Researcher: What is the target, and where is its site?

Modeller: It is a bacterial HEAT repeat domain-containing protein, possibly just one domain of it. The site spans helices and loops, mixing acidic side chains with hydrophobic patches. Every structure and effect on binding here is presumably a reasonable guess from a structure prediction model, and none is measured.

Researcher: The target sequence is: MKFKNAFAPTEDELREWAKDPDAEYPDEMSQDWDLILADFDMAPTLITLACEESPNRKFFISCLYILAGDCVRVGVRKAAIEKVENLFKLVPKDAPKDLQLWIKRSQILFEQPSSYEYQGWGYGDLAYNSDT

The starting binder, a nanobody numbered sequentially along its chain, is: QVQLVESGGGLVQAGGSLRLSCAASGFTVSDYIMHWYRQAPGKEREWVAAISVRRGEPHYADSVKGRFTISRDNAKNTVYLQMNSLKPEDTAVYYCNVLRKDLLLRKVFYWGQGTQVTVSS

Predicted structure:
């Protein structure tokens, strides 16, 4: 599948990509696409797609972990934390449990930034580990 | 302060080689995805190559695969584009680019000034 702009894909493009379990990252992303999409402007789209069933929905949750982690990774960014906390309001009460866990873990991280660890947050691997 | 300074462009005959350099300051090149883009006269800027953060893996546009090589020297904080088997169609200004995030975690692209590559037939 080809994206018109892989740095800022549309929600419909991402929804189509999410349906293919063998889908690969766009070539220009150099396997860092999750890092690129983990930004504040993409976050509403990532939340929407994380609530939809697809083979690749965990990828969108991994981007959300990277985004929340970036609030504290190179120092505590209070303004970014507030923006991400406002994003929690977009998550439905009946959202999938793994997305609700992202909110809970992010709130704990923002209260205790020293709990940041790179593999879970910086790589987004917490998205694939929903056992508490 | 973020700066990207390209060098190594010039005039070369078809079939020749050039090595472009992108010296970075204000950030560490291995922490961010680094790109090469090019823009020929009257055309839109097009992506040429990228080197990934996590694995240092190179990726290329189809038009340059097998001829161009992107690499990174972390000790010199520099990214390179080795261009072999150059064609007149490769004539362009070549730009180094880094994608960073601002304090509100929004994407920001930083560009160098560019270096001219001219391939004569």
């Amino acid at each position: 599948m080809k994206f018109k702009n892989a740095f800022a894909p549309t929600e419909d493009e991402l929804r189509e990509w999410a349906k293919d379990p063998d889908a690969e990252y766009p070539d220009e992303m150099s396997q860092d696409w999750d890092l690129i999409l983990a930004d504040f402007d993409m976050a509403p789209t990532l939340i929407t797609l994380a609530c939809e069933e697809s083979p690749n929905r965990k990828f969108f949750i991994s981007c959300l972990y990277i985004l929340a982690g970036d609030c504290v990774r190179v120092g505590v960014r209070k303004a970014a934390i507030e923006k991400v906390e406002n994003l929690f309001k977009l998550v439905p009460k009946d959202a999938p449990k793994d997305l609700q866990l992202w909110i809970k873990r992010s709130q704990i991280l923002f209260e205790q930034p020293s709990s940041y660890e790179y593999q879970g947050w910086g790589y987004g691997d917490l998205a694939y580990n929903s056992d508490t | 302060q973020v700066q990207l300074v390209e060098s190594g462009g010039g005039l070369v005959q078809a079939g020749g080689s050039l090595r472009l350099s992108c010296a970075a300051s204000g950030f560490t090149v291995s922490d961010y995805i680094m790109h090469w883009y090019r823009q020929a006269p009257g055309k839109e800027r097009e992506w040429v190559a990228a080197i990934s953060v996590r694995r240092g893996e190179p990726h290329y546009a189809d038009s340059v695969k097998g001829r161009f090589t992107i690499s990174r020297d972390n000790a010199k904080n520099t990214v390179y584009l080795q261009m072999n088997s150059l064609k007149p169609e490769d004539t362009a200004v070549y730009y180094c680019n880094v994608l960073r995030k601002d304090l509100l975690l929004r994407k920001v692209f930083y560009w160098g000034q560019g270096t001219q590559v001219t391939v004569s037939s």

Round one puts asparagine in place of Ala50 in the binder's CDR2 loop, with phenylalanine in place of Leu104 and proline in place of Arg106 in CDR3. What happens?

Modeller: The set is predicted to be harmful. Asn50 gains a hydrogen bond to the backbone of target Glu28, and Phe104 touches more of the target. However, Pro106 gives up arginine's salt bridge to target Asp41, and binder Leu105 loses its backbone hydrogen bond with target Phe40. Proline may distort the loop, though its effect is not isolated.

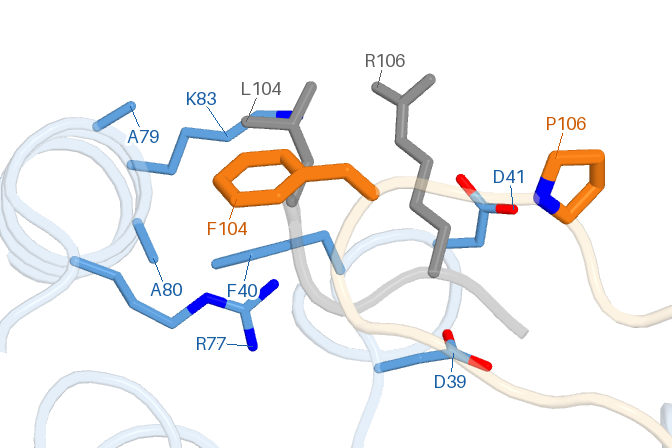
Phenylalanine in place of Leu104 and proline in place of Arg106 near target Phe40, Asp41 and Lys83, with old side chains gray, new ones orange and target residues blue. Each close-up shows one of several predicted models, with close polar atoms joined by dashes; the discussion ignores those that don't recur across predictions.

Researcher: Back on the starting design, what about lysine in place of Arg54 in CDR2, plus isoleucine in place of Leu99, glycine in place of Lys101 and glutamate in place of Asp102 in CDR3?

Modeller: That is far inferior by the score, and no reliable complex emerges. Originally, Arg54 pairs with target Asp34 and Lys101 with target Asp70. Glycine cannot make such a salt bridge, but any of the four substitutions could contribute.

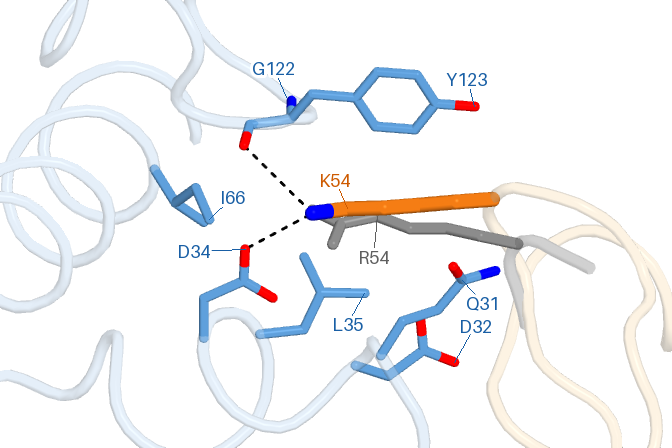
Lysine in place of Arg54, with target Asp34, Leu35 and Tyr123.

Researcher: And histidine in place of Ser52 in CDR2, valine in place of Leu99 and tryptophan in place of Lys101?

Modeller: These are predicted to be very harmful, leaving the binder's placement uncertain. Lys101 normally donates hydrogen bonds to the backbone of target Leu35 and Ala38 besides pairing with Asp70. Bulky, uncharged tryptophan seems a poor match for that, although the blame may be shared.

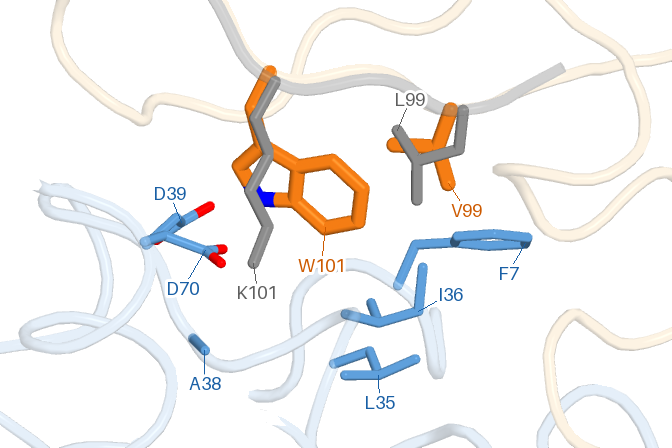
Tryptophan in place of Lys101 and valine in place of Leu99, with target Phe7, Ile36 and Asp70.

Researcher: How does valine in place of Leu105, in CDR3, fare alone?

Modeller: It is inferior by the score. Leucine nestles among target Leu67, Asp70, Cys71, Arg77 and Ala80, while its backbone bonds to Phe40. Valine keeps no stable contact, so it is probably too short for this pocket.

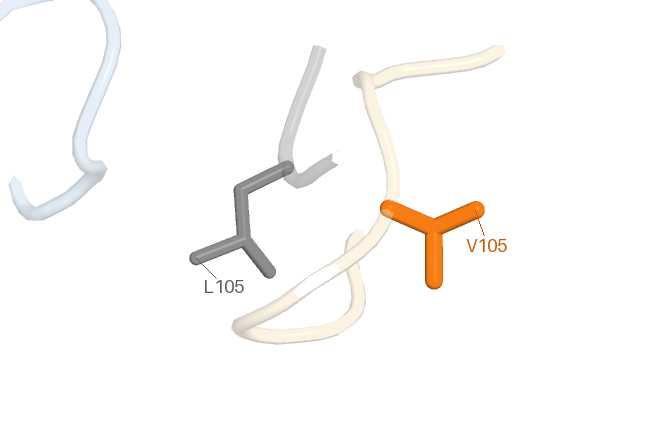
Valine in place of Leu105, with the old binder laid onto the new pose.

Researcher: Next come glutamate in place of Ile33 in CDR1, tryptophan in place of Leu99, asparagine in place of Leu104 and lysine in place of Arg106.

Modeller: Together they are predicted to be strongly harmful. Ile33 lies against target Met29 and Ile36, whereas glutamate brings negative charge beside target Asp32. Trp99 loses target Phe7, and Asn104 gives up leucine's packing on target Ala79 and Lys83. Lys106 preserves the salt bridge to target Asp41. Repulsion and lost packing are both plausible causes.

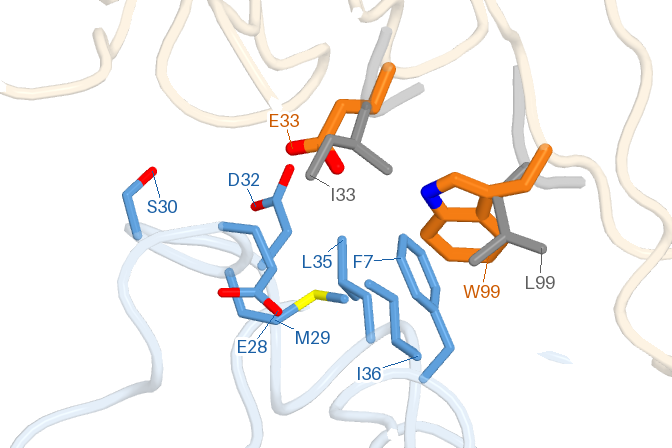
Glutamate in place of Ile33 and tryptophan in place of Leu99, with target Phe7, Met29, Asp32 and Ile36.

Researcher: What about just arginine in place of Lys101?

Modeller: By the score it is far inferior, and the model finds no convincing pose. Since the charge is unchanged, shape presumably matters. Lysine's compact tip can reach target Asp70 and nearby backbone oxygens together, where arginine's broad, flat group may not fit.

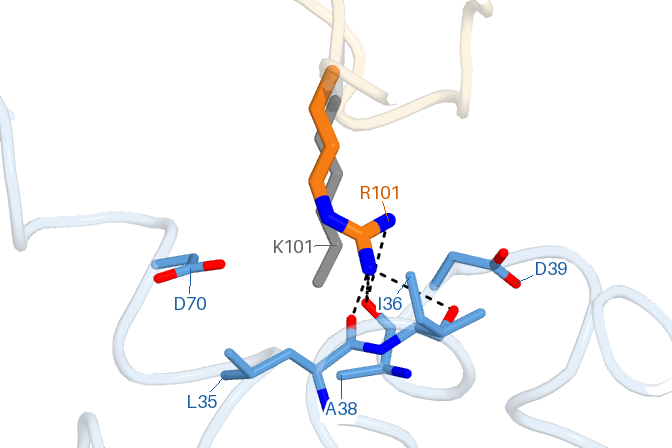
Arginine in place of Lys101, with target Leu35, Ala38 and Asp70.

Researcher: And glutamate in place of Leu103, in CDR3?

Modeller: It is predicted to be harmless, but brings no gain. Either side chain only grazes target Arg77 and Ala80, so little seems to depend on it.

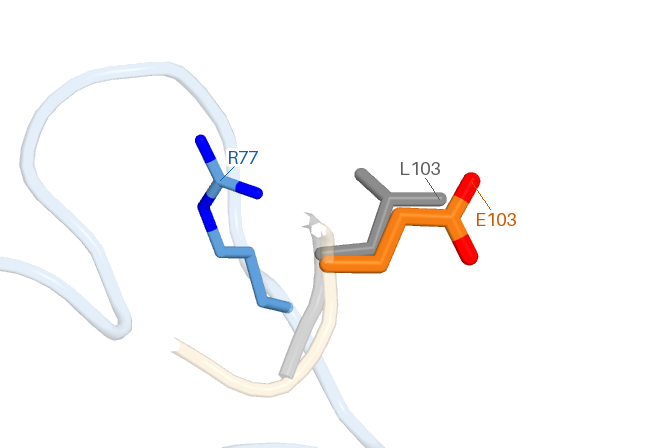
Glutamate in place of Leu103, near target Arg77.

Researcher: What does alanine in place of His59, in CDR2, do?

Modeller: The score is about level. Histidine rests on target Ser30, while alanine merely brushes Ser30 and Asp27, suggesting that the ring is dispensable.

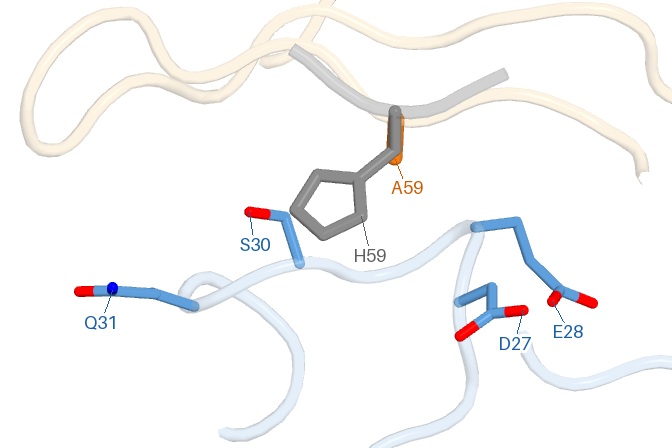
Alanine in place of His59, with target Asp27 and Ser30.

Researcher: How about phenylalanine in place of Ile33?

Modeller: This is predicted to be neutral. The ring keeps the contacts with target Met29 and Ile36 and adds Asp32. A larger hydrophobic residue apparently fits without earning anything, so the starting design remains the best design so far.

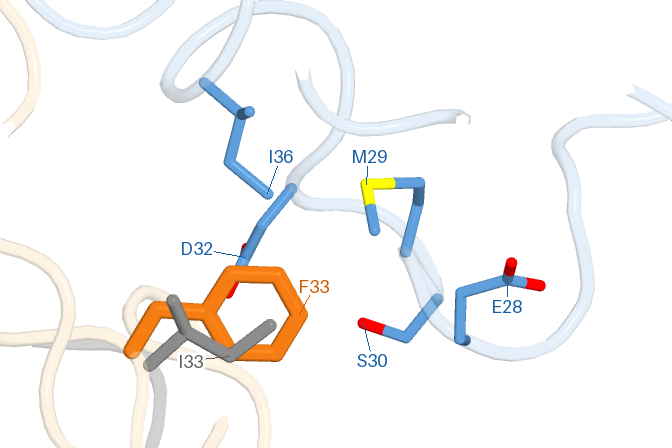
Phenylalanine in place of Ile33, with target Met29, Asp32 and Ile36.

Researcher: And glutamine in place of Leu105?

Modeller: That substitution is predicted to be very harmful, with no dependable pose. Glutamine has the length that valine lacks, but its polar amide probably suits the pocket by target Leu67, Cys71 and Ala80 poorly.

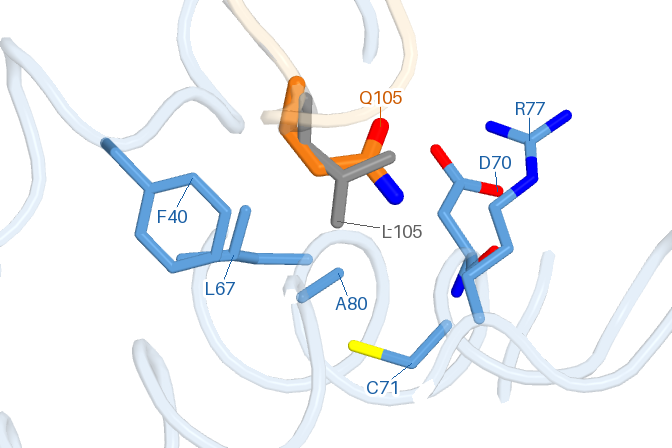
Glutamine in place of Leu105, with target Leu67, Cys71 and Ala80.

Researcher: Now take alanine in place of Ser52, alanine in place of Val53, both in CDR2, and valine in place of Leu99.

Modeller: This design is far superior by the score and becomes the best design so far. Ala52 still only skims the target, Ala53 keeps the backbone hydrogen bond to target Asp32 but sheds valine's packing, and Val99 still touches target Phe7 and Ile36. Binder His35 now meets target Glu28, and binder Glu57 gains a backbone hydrogen bond to target Ser30. Smaller side chains may let the surfaces settle closer, though none can be credited alone.

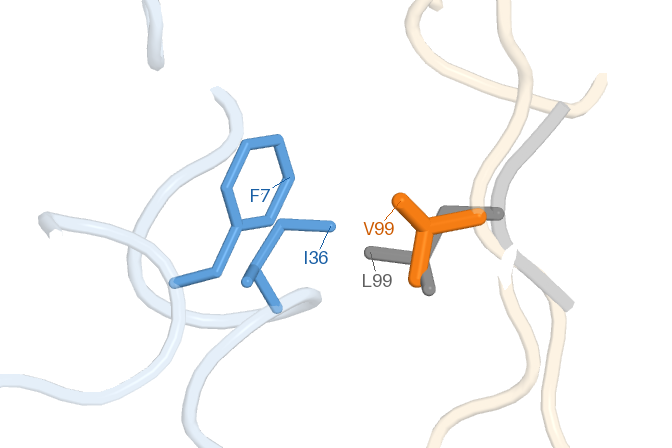
Valine in place of Leu99, with target Phe7 and Ile36.

Researcher: Building on that, what about leucine in place of Ile33?

Modeller: It is predicted to be helpful and is carried forward. Both side chains touch target Met29, Asp32 and Ile36, and binder Glu57 actually loses a hydrogen bond to target Gln31. The contacts do not explain the gain.

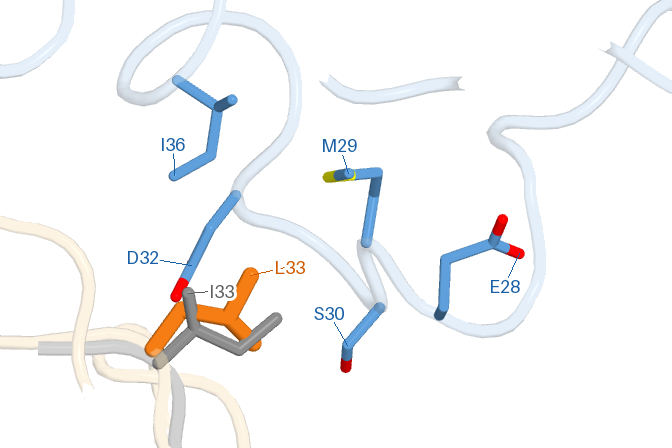
Leucine in place of Ile33, with target Met29, Asp32 and Ile36.

Researcher: The next round has threonine in place of Glu57 and alanine in place of His59 in CDR2, with isoleucine in place of Arg100 and serine in place of Arg106 in CDR3.

Modeller: The result is superior by the score, and all four join the best design so far. Thr57 restores a hydrogen bond to target Gln31, and Ser106 forms one with target Asp41, which arginine had by now only leaned on. Ala59 touches target Ser30 without histidine's hydrogen bond. Position 100 makes no lasting contact either way. Binder Val99 loses target Ile36, and Lys101 trades its bond to target Leu35 for packing on Asp39. The new hydrogen bonds may outweigh the losses, but no substitution is isolated.

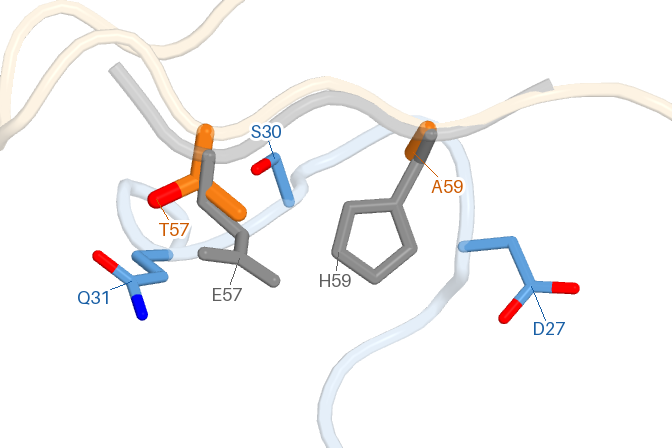
Threonine in place of Glu57 and alanine in place of His59, with target Asp27, Ser30 and Gln31.

Researcher: From there, what does lysine in place of Ala52 do?

Modeller: It is predicted to be highly harmful. Like alanine, lysine hardly meets target Ser30 and Asp32, and it forms no salt bridge. Meanwhile binder Thr57 loses target Gln31 and Ala59 loses target Ser30. The long side chain probably pushes its neighbours away from the target.

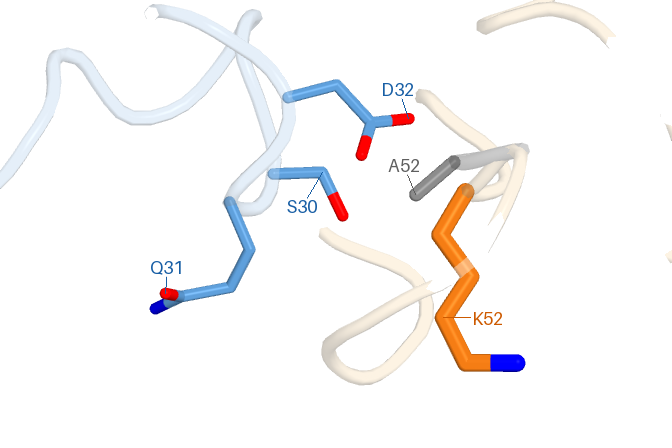
Lysine in place of Ala52, with target Ser30, Gln31 and Asp32.

Researcher: What about tyrosine in place of Arg54, glutamate in place of Asp102 and glycine in place of Leu103?

Modeller: The combination is far inferior by the score. Tyr54 touches target Tyr118, abandoning arginine's salt bridge to Asp34 and its packing on Leu35 and Tyr123. Glu102 loses the backbone hydrogen bond to target Arg77, while Gly103 stays peripheral. Binder Leu105 also loses its bond to target Phe40, so both loops appear to suffer.

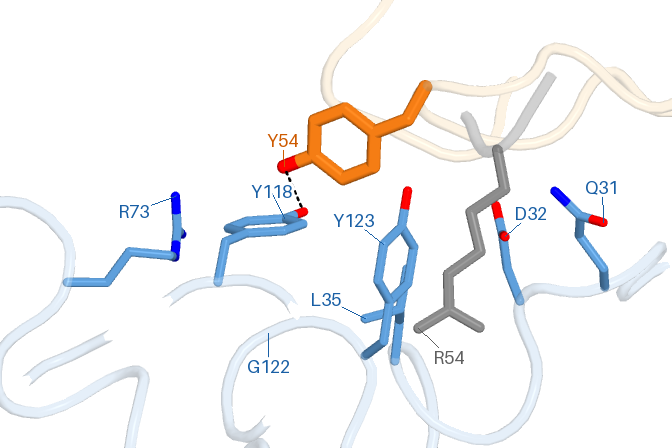
Tyrosine in place of Arg54, with target Leu35, Tyr118 and Tyr123.

Researcher: And valine in place of Ala52, glutamine in place of Arg54, tyrosine in place of Leu105 and, also in CDR3, leucine in place of Phe109?

Modeller: These are predicted to be severely harmful, yielding no trustworthy complex. Glutamine lacks the charge to pair with target Asp34, valine and tyrosine may crowd their sites, and the ring that lay against target Phe7 is gone. Their shares cannot be separated.

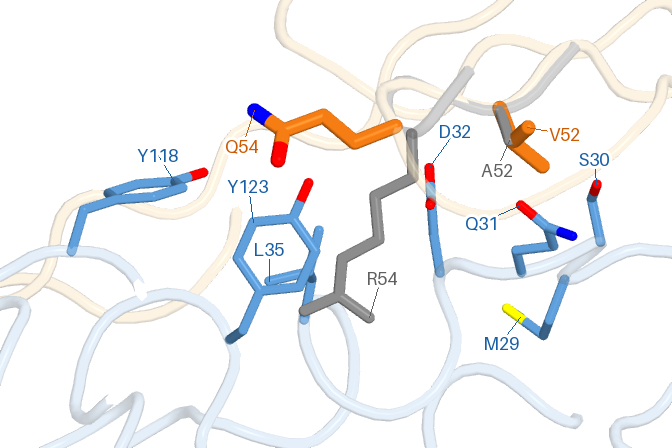
Glutamine in place of Arg54 and valine in place of Ala52, laid onto the earlier pose beside target Ser30, Asp32 and Tyr123.

Researcher: How about glycine in place of Arg54, leucine in place of Lys101 and phenylalanine in place of Leu104?

Modeller: By the score, that is far inferior. Gly54 holds no steady contact. Leu101 still touches target Asp39 but loses the bonds to Asp70 and Ala38, while Phe104 covers target Ala79 and Lys83 as leucine does. Losing two salt bridges is the likeliest cause.

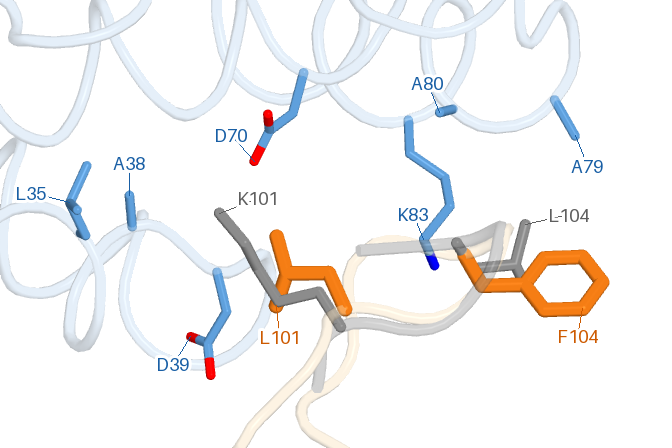
Leucine in place of Lys101 and phenylalanine in place of Leu104, with target Asp39, Asp70, Ala79 and Lys83.

Researcher: Which design is best overall?

Modeller: The one from round thirteen, far superior to the start by the score, with a confidently predicted interface. It carries Leu33, Ala52, Ala53, Thr57, Ala59, Val99, Ile100 and Ser106, and reads: QVQLVESGGGLVQAGGSLRLSCAASGFTVSDYLMHWYRQAPGKEREWVAAIAARRGTPAYADSVKGRFTISRDNAKNTVYLQMNSLKPEDTAVYYCNVVIKDLLLSKVFYWGQGTQVTVSS

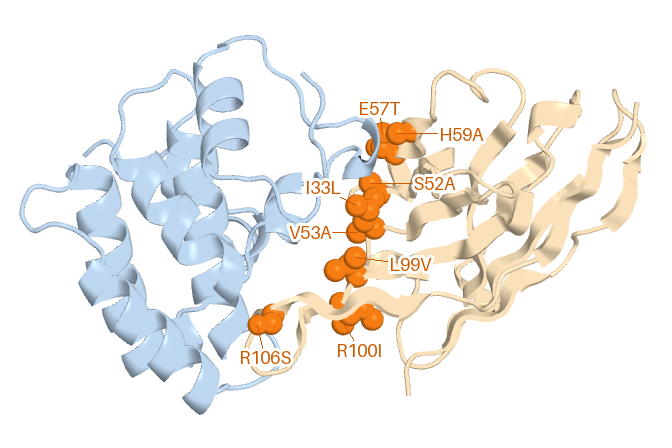
The whole final complex, with the target pale blue, the binder pale orange and side chains that differ from the start as orange spheres.

Researcher: So what does this target want from a binder?

Modeller: The predictions favor lysine at binder position 101, facing target Asp70, and leucine at 105, filling the pocket by target Leu67, Cys71 and Ala80. Arg54 against target Asp34 also looks important, though it is only ever replaced alongside other residues. Binder Lys107 pairs with target Asp39, but is never varied.

They also favor hydrophobic cover: leucine at 33 on target Met29 and Ile36, with Val99 and Phe109 on target Phe7. Small residues at binder positions 52 and 53 and short polar ones at 57 and 106 feature in the best design, while 59 and 103 seem tolerant.

They argue against bulk at 52, a shorter or polar residue at 105, even arginine at 101, and, less certainly, negative charge at 33 or proline at 106.